# Antibody variants against a YhbY family RNA-binding protein

The target was an archaeal YhbY family RNA-binding protein.

Target sequence: MENLRKRLNTSKPSVRIGKAGTDNIIEEIKRQLEDNGLIKIRVLKAARSERSTGEIAKEVADATNSEIIQIVGNSFGLLRRRRSLHTR

Starting Fv, with VH and VL each numbered sequentially: VH: QVQLVQSGAEVKKPGSSVKVSCKASGGSVVGNYIGWVRQAPGQGLEWVGSVDFFDGKTNYARKFQGRVTITADKSSNIAYMELTSLRFEDTAVYYCARLQVLYDDPEDKTQLKGINVWGQGTTVTVSS VL: QSALTQPPSASGSPGQSVTISCTGTYNDVGYGDYVSWYQQHAGKVPKLMIFEVDRRRSGVPDRFSGSKSGNTASLTVSGLQAEDEADYYCSSYDYSTGNLVFGGGTKLTVL

Predicted complex (target, then binder):
Amino acid sequence: MENLRKRLNTSKPSVRIGKAGTDNIIEEIKRQLEDNGLIKIRVLKAARSERSTGEIAKEVADATNSEIIQIVGNSFGLLRRRRSLHTR
Amino acid sequence: QVQLVQSGAEVKKPGSSVKVSCKASGGSVVGNYIGWVRQAPGQGLEWVGSVDFFDGKTNYARKFQGRVTITADKSSNIAYMELTSLRFEDTAVYYCARLQVLYDDPEDKTQLKGINVWGQGTTVTVSS
Amino acid sequence: QSALTQPPSASGSPGQSVTISCTGTYNDVGYGDYVSWYQQHAGKVPKLMIFEVDRRRSGVPDRFSGSKSGNTASLTVSGLQAEDEADYYCSSYDYSTGNLVFGGGTKLTVL
């Protein structure tokens, strides 16, 4: 966990959430999680007028079935949860 | 979108070395792992090894251990593969590749799932 | 040496289905869920088609499907089209070494 937070701290956001709708943001986040396993998301001021960064992070994590690693300022990191076909 | 651009073709003599570069541009660098895959003429794909840009940690296929060095320059976003003591059978197209990864916390292990972006390839010809 | 065995060739007529096998070991194909399939047309770079055994990459037609049983993964191409003629490679994460390994490739011919 500490190593993952270090990776996030030294990285630029790959997704920005602004006032524009969320139509393709969830699918883009899923795609990036599939490829990278770990992503950093920036929440722009226009997106935070009615919801906190923490509330947005929880909503996005639930929609993408991912884990919140940290929330720092107006950015948060998502970790892709492990998929296992063998544990069925 | 991530793009990988490799250095140009090389012609080398047996016993010499080659160093191929791979510049990654676009996209996120958070999980930036670069691998190297080669393909000899008329042959299949062969894994060479990988590097993690975060800490420079490498993992080499046994066949290349001792002859290959893979490095990453985080500031320029360029990966390198150097192969020494070249032989005729090292003649191949060398691809760099952006890797799909899974972080296995709490063991802090990274597993490689596959390759989502390929460079254009660099032809290395070993000839007398 | 790669531990992943593919048939060197496969063929089918337009509209038919073809299945390409990829047999590994307990330490790679049999161990986990990180089997991928790549398509390579002559003179081109490989393209990721299937990852995590059975997940299609965005933009890949649903006539491409993947599965595995035990130490053998399979790529099935249904509704064959002329453009499906290519070389196909499987790969797997090898849990014993931490590297990827590839199959030898299968040349798919559309008759």

Every structure and every change in binding described here was predicted by computer, and none was measured experimentally.

## 1. VH F54V

We begin in CDR-H2, where VH F54V ranked worse than the starting design, our first reference. VH Phe54 had rested against Lys6 and Arg7 on a target helix. Those long side chains offer an aromatic ring both hydrocarbon surface and positive charge, and valine was probably too short to use either. The variant could not be placed reliably on the target, so its contacts were unknown.

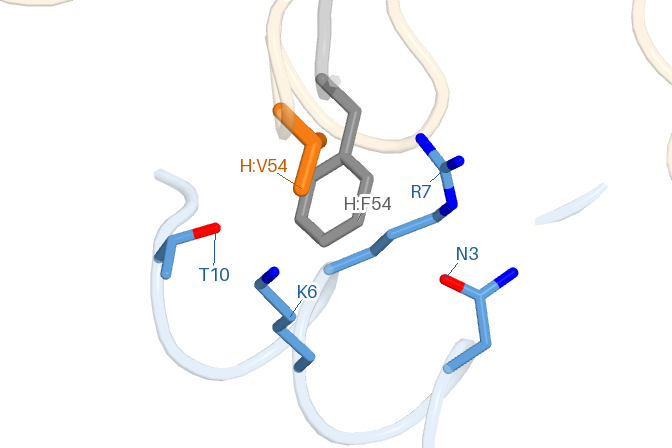
VH F54V near target Asn3, Lys6, Arg7 and Thr10, with the old side chain gray, the new one orange and target residues blue. In every panel, a dashed line is a polar contact in that particular model; the text follows the consensus of the predictions, so the two can differ.

## 2. VH R98Q

With VH R98Q, in CDR-H3, the modelled interaction got weaker. VH Arg98 had made a hydrogen bond to target Asn36. Glutamine can form hydrogen bonds too, but it is shorter and uncharged, and it may not have bridged the gap. No dependable pose emerged to check that.

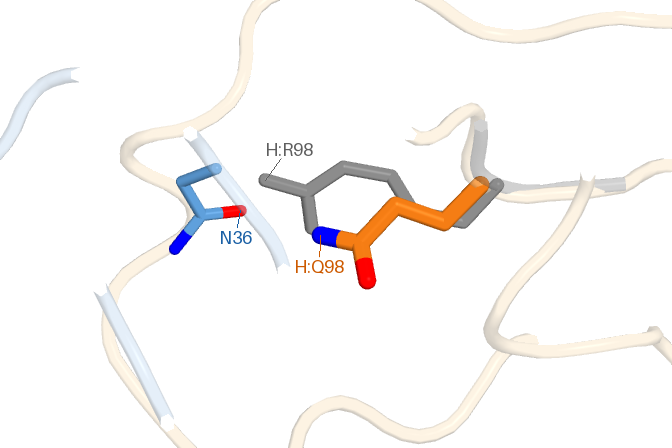
VH R98Q beside target Asn36.

## 3. VH D105P

Further along CDR-H3, VH D105P ranked better and became the reference. The aspartate had leaned only on target Met1, whereas proline also reached Leu4 and Leu79. Notice that all of these are hydrophobic. Removing a charge from that patch and filling it with a nonpolar ring plausibly outweighed the loss of a hydrogen bond between VH Asp108 and target Asn3.

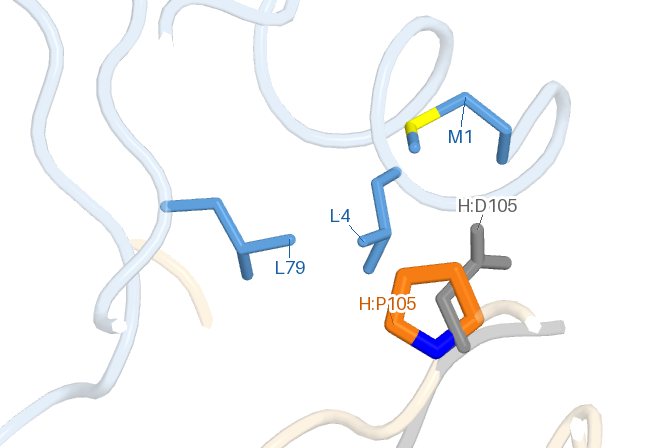
VH D105P with target Met1, Leu4 and Leu79.

## 4. VH Y103K and D104E

The pair VH Y103K and D104E ranked far worse, and the reference was kept. VH Tyr103 had nestled among target Leu4, Arg7, Gly37, Leu38 and Leu79, while VH Asp104 only grazed target Arg82. With no trustworthy pose, we can only infer the cause. I suspect the lysine, which brought a positive charge into a largely nonpolar site beside an arginine, although neither replacement was tested alone.

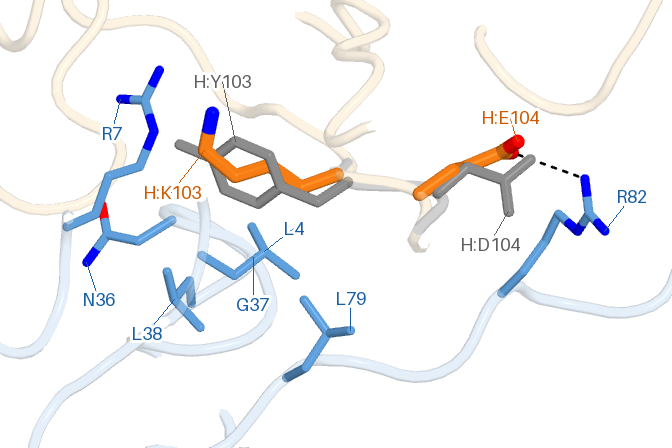
VH Y103K and D104E among target Leu4, Arg7, Leu38, Leu79 and Arg82.

## 5. VH V30I and Y103D

Combining VH V30I and Y103D made the modelled interaction much weaker, with no clear binding arrangement. VH Val30, in CDR-H1, had touched target Ser11 and Leu38, and isoleucine added just one carbon there. Aspartate at VH 103 was the more drastic change, leaving a small, charged group where a ring had covered leucines. That was the likelier cause, though the pairing left it unproven.

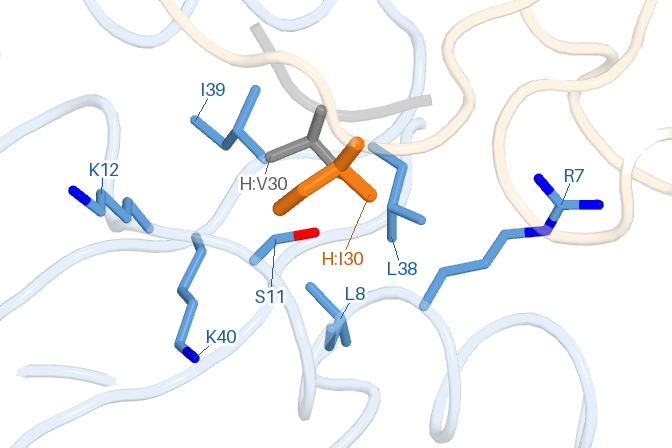
VH V30I near target Ser11, Leu38 and Lys40.

## 6. VH F54G and K113P, VL E52L and V53A

A variant carrying VH F54G and K113P with VL E52L and V53A ranked far worse and had no reliable pose. Consider what was given up. Glycine removed the ring on target Lys6 and Arg7. VH Lys113 had hydrogen-bonded to the backbone of target Glu34, and VL Glu52, in CDR-L2, had formed salt bridges with target Arg80 and Arg83. Only VL Val53 had lacked a consistent contact. The blame could not be divided among them.

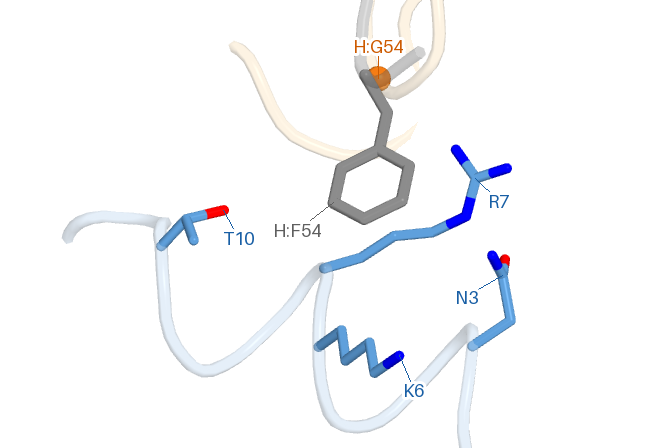
VH F54G, overlaid on the earlier design's pose, near target Lys6 and Arg7.

## 7. VH K113R

In CDR-H3, VH K113R left the ranking essentially unchanged, so lysine stayed. Arginine preserved the hydrogen bond to the backbone of target Glu34 and added contact with target Arg80, but it still put one positive charge near another. Meanwhile, VH Gln100 and Val101 lost their hydrogen bonds to target Asp35. The gains and losses may have cancelled.

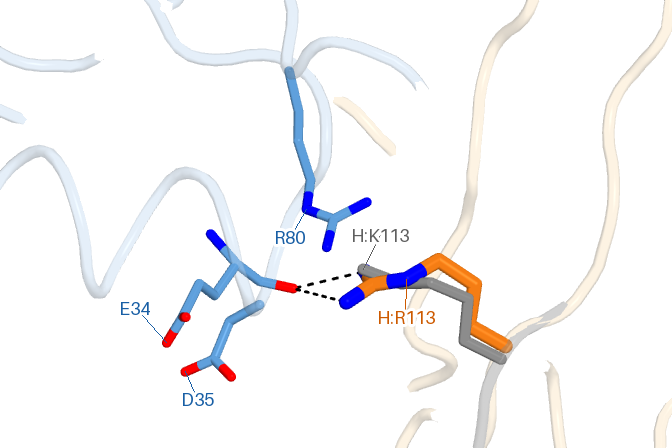
VH K113R with target Glu34, Asp35 and Arg80.

## 8. VH R98F

The modelled interaction weakened with VH R98F. Phenylalanine only brushed target Asn36 and could not supply arginine's hydrogen bond, and a new contact between VL Val53 and target Leu85 did not make up the difference. Together with the glutamine variant, this suggested that the position needed both length and a hydrogen-bond donor.

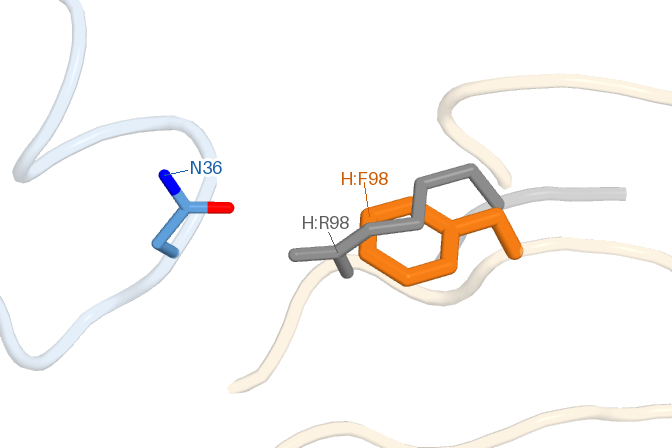
VH R98F next to target Asn36.

## 9. VH V30A

Trimming CDR-H1 with VH V30A made little difference to the ranking, and valine was retained. Alanine hardly reached target Ser11 and Leu38, and VH Tyr103 lost contact with target Leu79. Apparently those particular contacts contributed little: a residue can touch the target without carrying much of the interface.

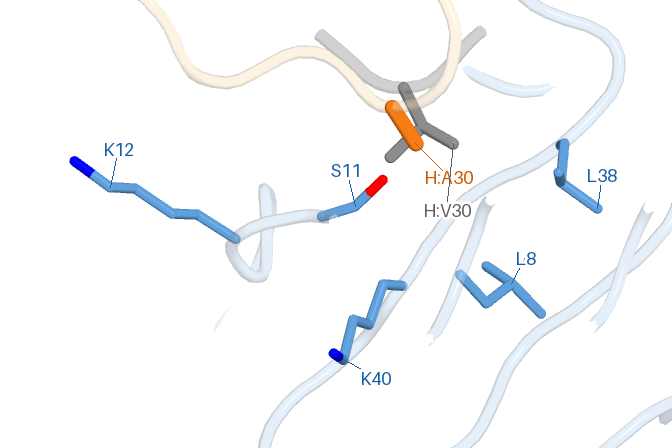
VH V30A near target Ser11 and Leu38.

## 10. VH P105N and VL R55E

Together, VH P105N and VL R55E ranked about level with the reference and were not adopted. Asparagine traded proline's hydrophobic contacts for a hydrogen bond to the backbone of target Met1. In CDR-L2, the charge reversal gave up a salt bridge with target Glu34, removed a like charge near target Arg80, and formed a salt bridge with target Arg83. VH Val30 also gained contact with target Arg7. Either both replacements were tolerated, or one offset the other.

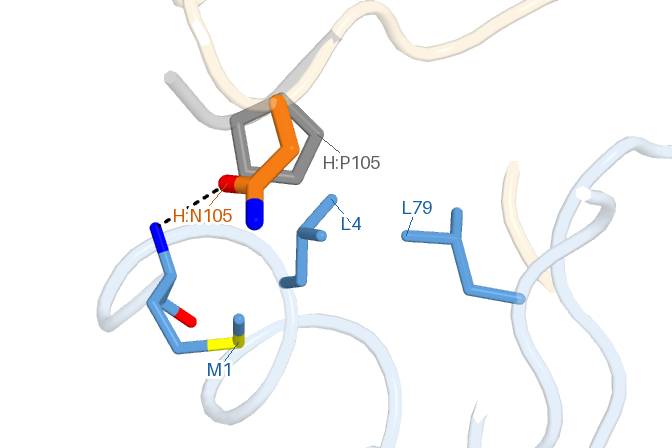
VH P105N with target Met1, Leu4 and Leu79.

## 11. VL D33E

For VL D33E, in CDR-L1, the modelled interaction held steady, and the reference stood. Aspartate and glutamate both lay against Leu85 in the target's C-terminal tail. The extra carbon kept the same charge and found no new partner.

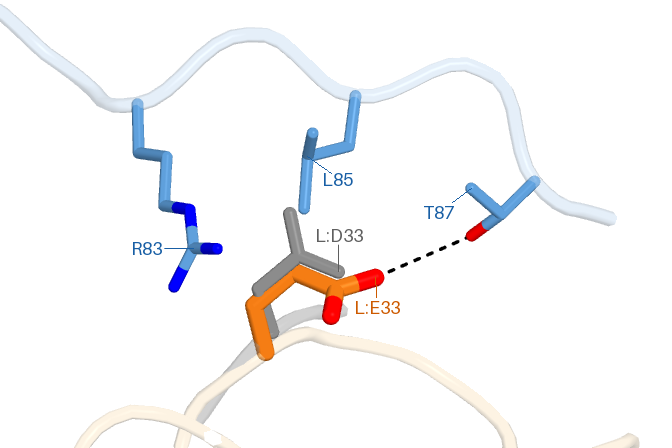
VL D33E near target Arg83, Leu85 and Thr87.

## 12. VH V29D, V101P, L102P and K113L

Making VH V29D, V101P, L102P and K113L at once gave a far worse ranking and no credible pose. VH Val29 had only skimmed target Asn36. The others had been more engaged: VH Val101 through a backbone hydrogen bond with target Asp35, VH Leu102 against target Arg82, and VH Lys113 at the backbone of target Glu34. Consecutive prolines may have distorted CDR-H3, and leucine could not reproduce lysine's side-chain bonding, but no single cause was isolated.

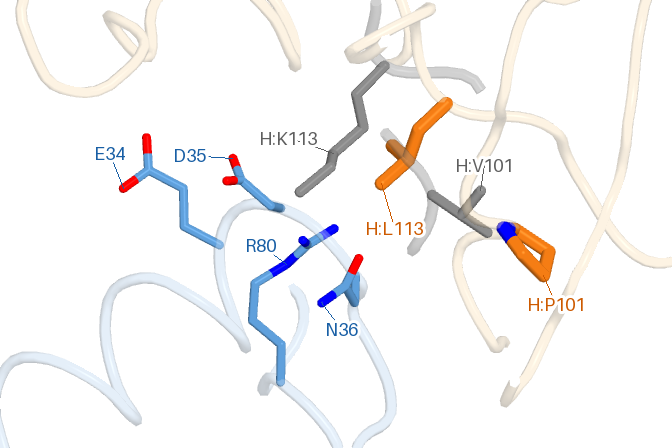
VH V101P and K113L with target Glu34, Asp35, Asn36 and Arg80.

## 13. VH D104N, VL D33T, E52V and R57T

The modelled interaction became far weaker with VH D104N plus VL D33T, E52V and R57T. Each replacement removed a charge. VH Asp104 had been in slight contact with target Arg82, and VL Asp33 had touched target Leu85. Probably more important, VL Glu52 had paired with target Arg80 and Arg83, and VL Arg57 with target Asp35. Losing those salt bridges was a plausible explanation, though the pose was too uncertain to confirm it.

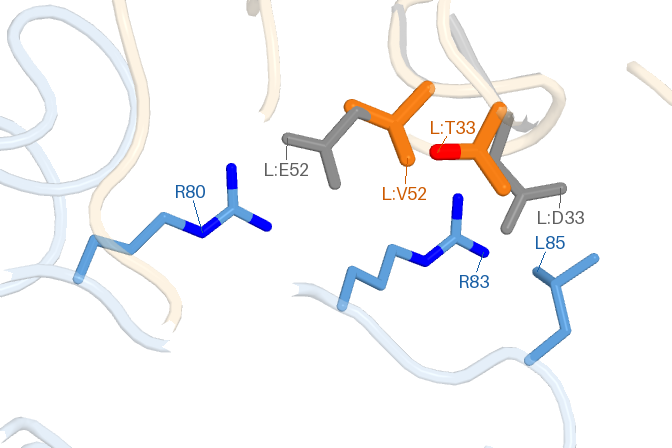
VL E52V and D33T, overlaid on the earlier design's pose, near target Arg80, Arg83 and Leu85.

## 14. VH Q100M and L102Y

With VH Q100M and L102Y, the modelled interaction got stronger, and this variant became the reference. Methionine gave up glutamine's hydrogen bond to target Asp35 but lay across both Glu34 and Asp35. Tyrosine, like leucine, rested on target Arg82, where an aromatic face could suit the flat, charged end of the arginine.

Elsewhere, VH Tyr33 gained a hydrogen bond to target Arg7 and VH Val101 met target Asn36, while VH Pro105 lost target Leu4 and VH Asn116 stopped packing against target Asp35. A closer overall fit may explain the gain, which belonged to the pair.

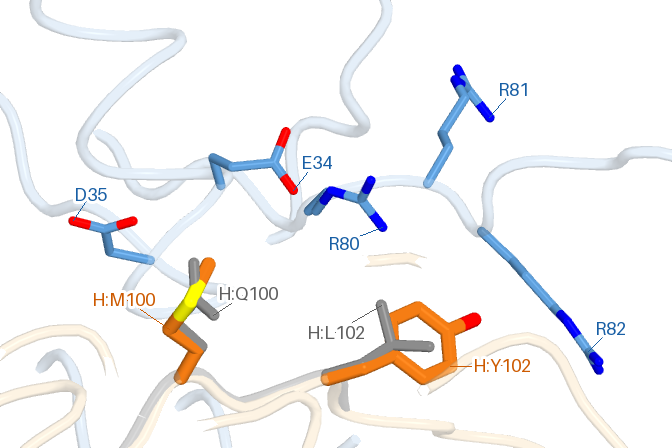
VH Q100M and L102Y with target Glu34, Asp35 and Arg82.

## 15. VH N32Q, Y33F, V101P and Y103F

The combination of VH N32Q, Y33F, V101P and Y103F ranked better and was carried forward. VH 32 had no lasting target contact before or after. VH Phe33 lost tyrosine's hydrogen bond to target Arg7, and VH Pro101 lost the backbone bond to target Asp35 while staying against Asn36. VH Phe103 kept target Leu4, Arg7, Gly37 and Leu38, but not Leu79. VH Pro105 regained target Leu4, and VH Asn116 lost its hydrogen bond to target Asp35.

These contacts, mostly losses, did not explain the improvement. Proline may have stiffened the loop usefully. It had also appeared at VH 101 in variant 12, so that poor ranking was no verdict on this replacement alone.

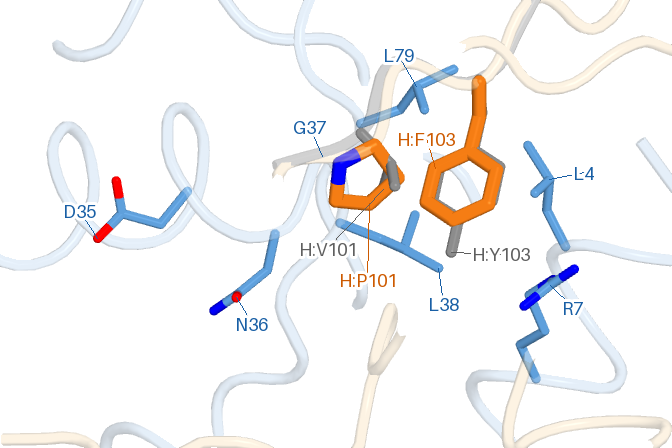
VH Y103F and V101P among target Leu4, Arg7, Asp35, Asn36 and Leu38.

## What the predictions favored

Variant 15 was the best overall, carrying VH N32Q, Y33F, Q100M, V101P, L102Y, Y103F and D105P. It ranked far better than the start, with a moderately confident predicted interface.

Final design: VH: QVQLVQSGAEVKKPGSSVKVSCKASGGSVVGQFIGWVRQAPGQGLEWVGSVDFFDGKTNYARKFQGRVTITADKSSNIAYMELTSLRFEDTAVYYCARLMPYFDPPEDKTQLKGINVWGQGTTVTVSS VL: QSALTQPPSASGSPGQSVTISCTGTYNDVGYGDYVSWYQQHAGKVPKLMIFEVDRRRSGVPDRFSGSKSGNTASLTVSGLQAEDEADYYCSSYDYSTGNLVFGGGTKLTVL

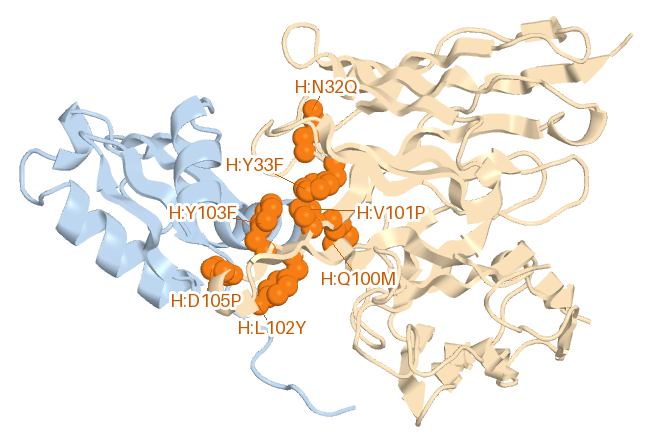
The whole final complex, with the target pale blue, the binder pale orange and side chains that differ from the start as orange spheres.

So what did this target want? At the center, the predictions favored a hydrophobic CDR-H3: an aromatic ring at VH 103 against target Leu4, Arg7 and Leu38, and an uncharged residue, preferably proline, at VH 105 by target Met1, Leu4 and Leu79. Methionine at VH 100 and tyrosine at VH 102 were favored as a pair. The predictions also preferred phenylalanine at VH 54 on target Lys6 and Arg7, and arginine at VH 98 reaching target Asn36.

Around that center, the favored design matched charges. VH Asp52 faced target Arg7, VH Asp104 faced Arg82, and VL Glu52 and Asp54 met the Arg80 and Arg83 patch. VH Lys113 and VL Arg57 answered target Glu34 and Asp35. VH 30 and VL 33 tolerated modest changes, and VH 113 accepted either long basic residue.

The predictions argued against shrinking VH Phe54 or replacing VH Arg98 with glutamine or phenylalanine. On the less direct evidence of combined replacements, they also disfavored putting a charge at VH 103 or stripping the salt bridges from CDR-L2.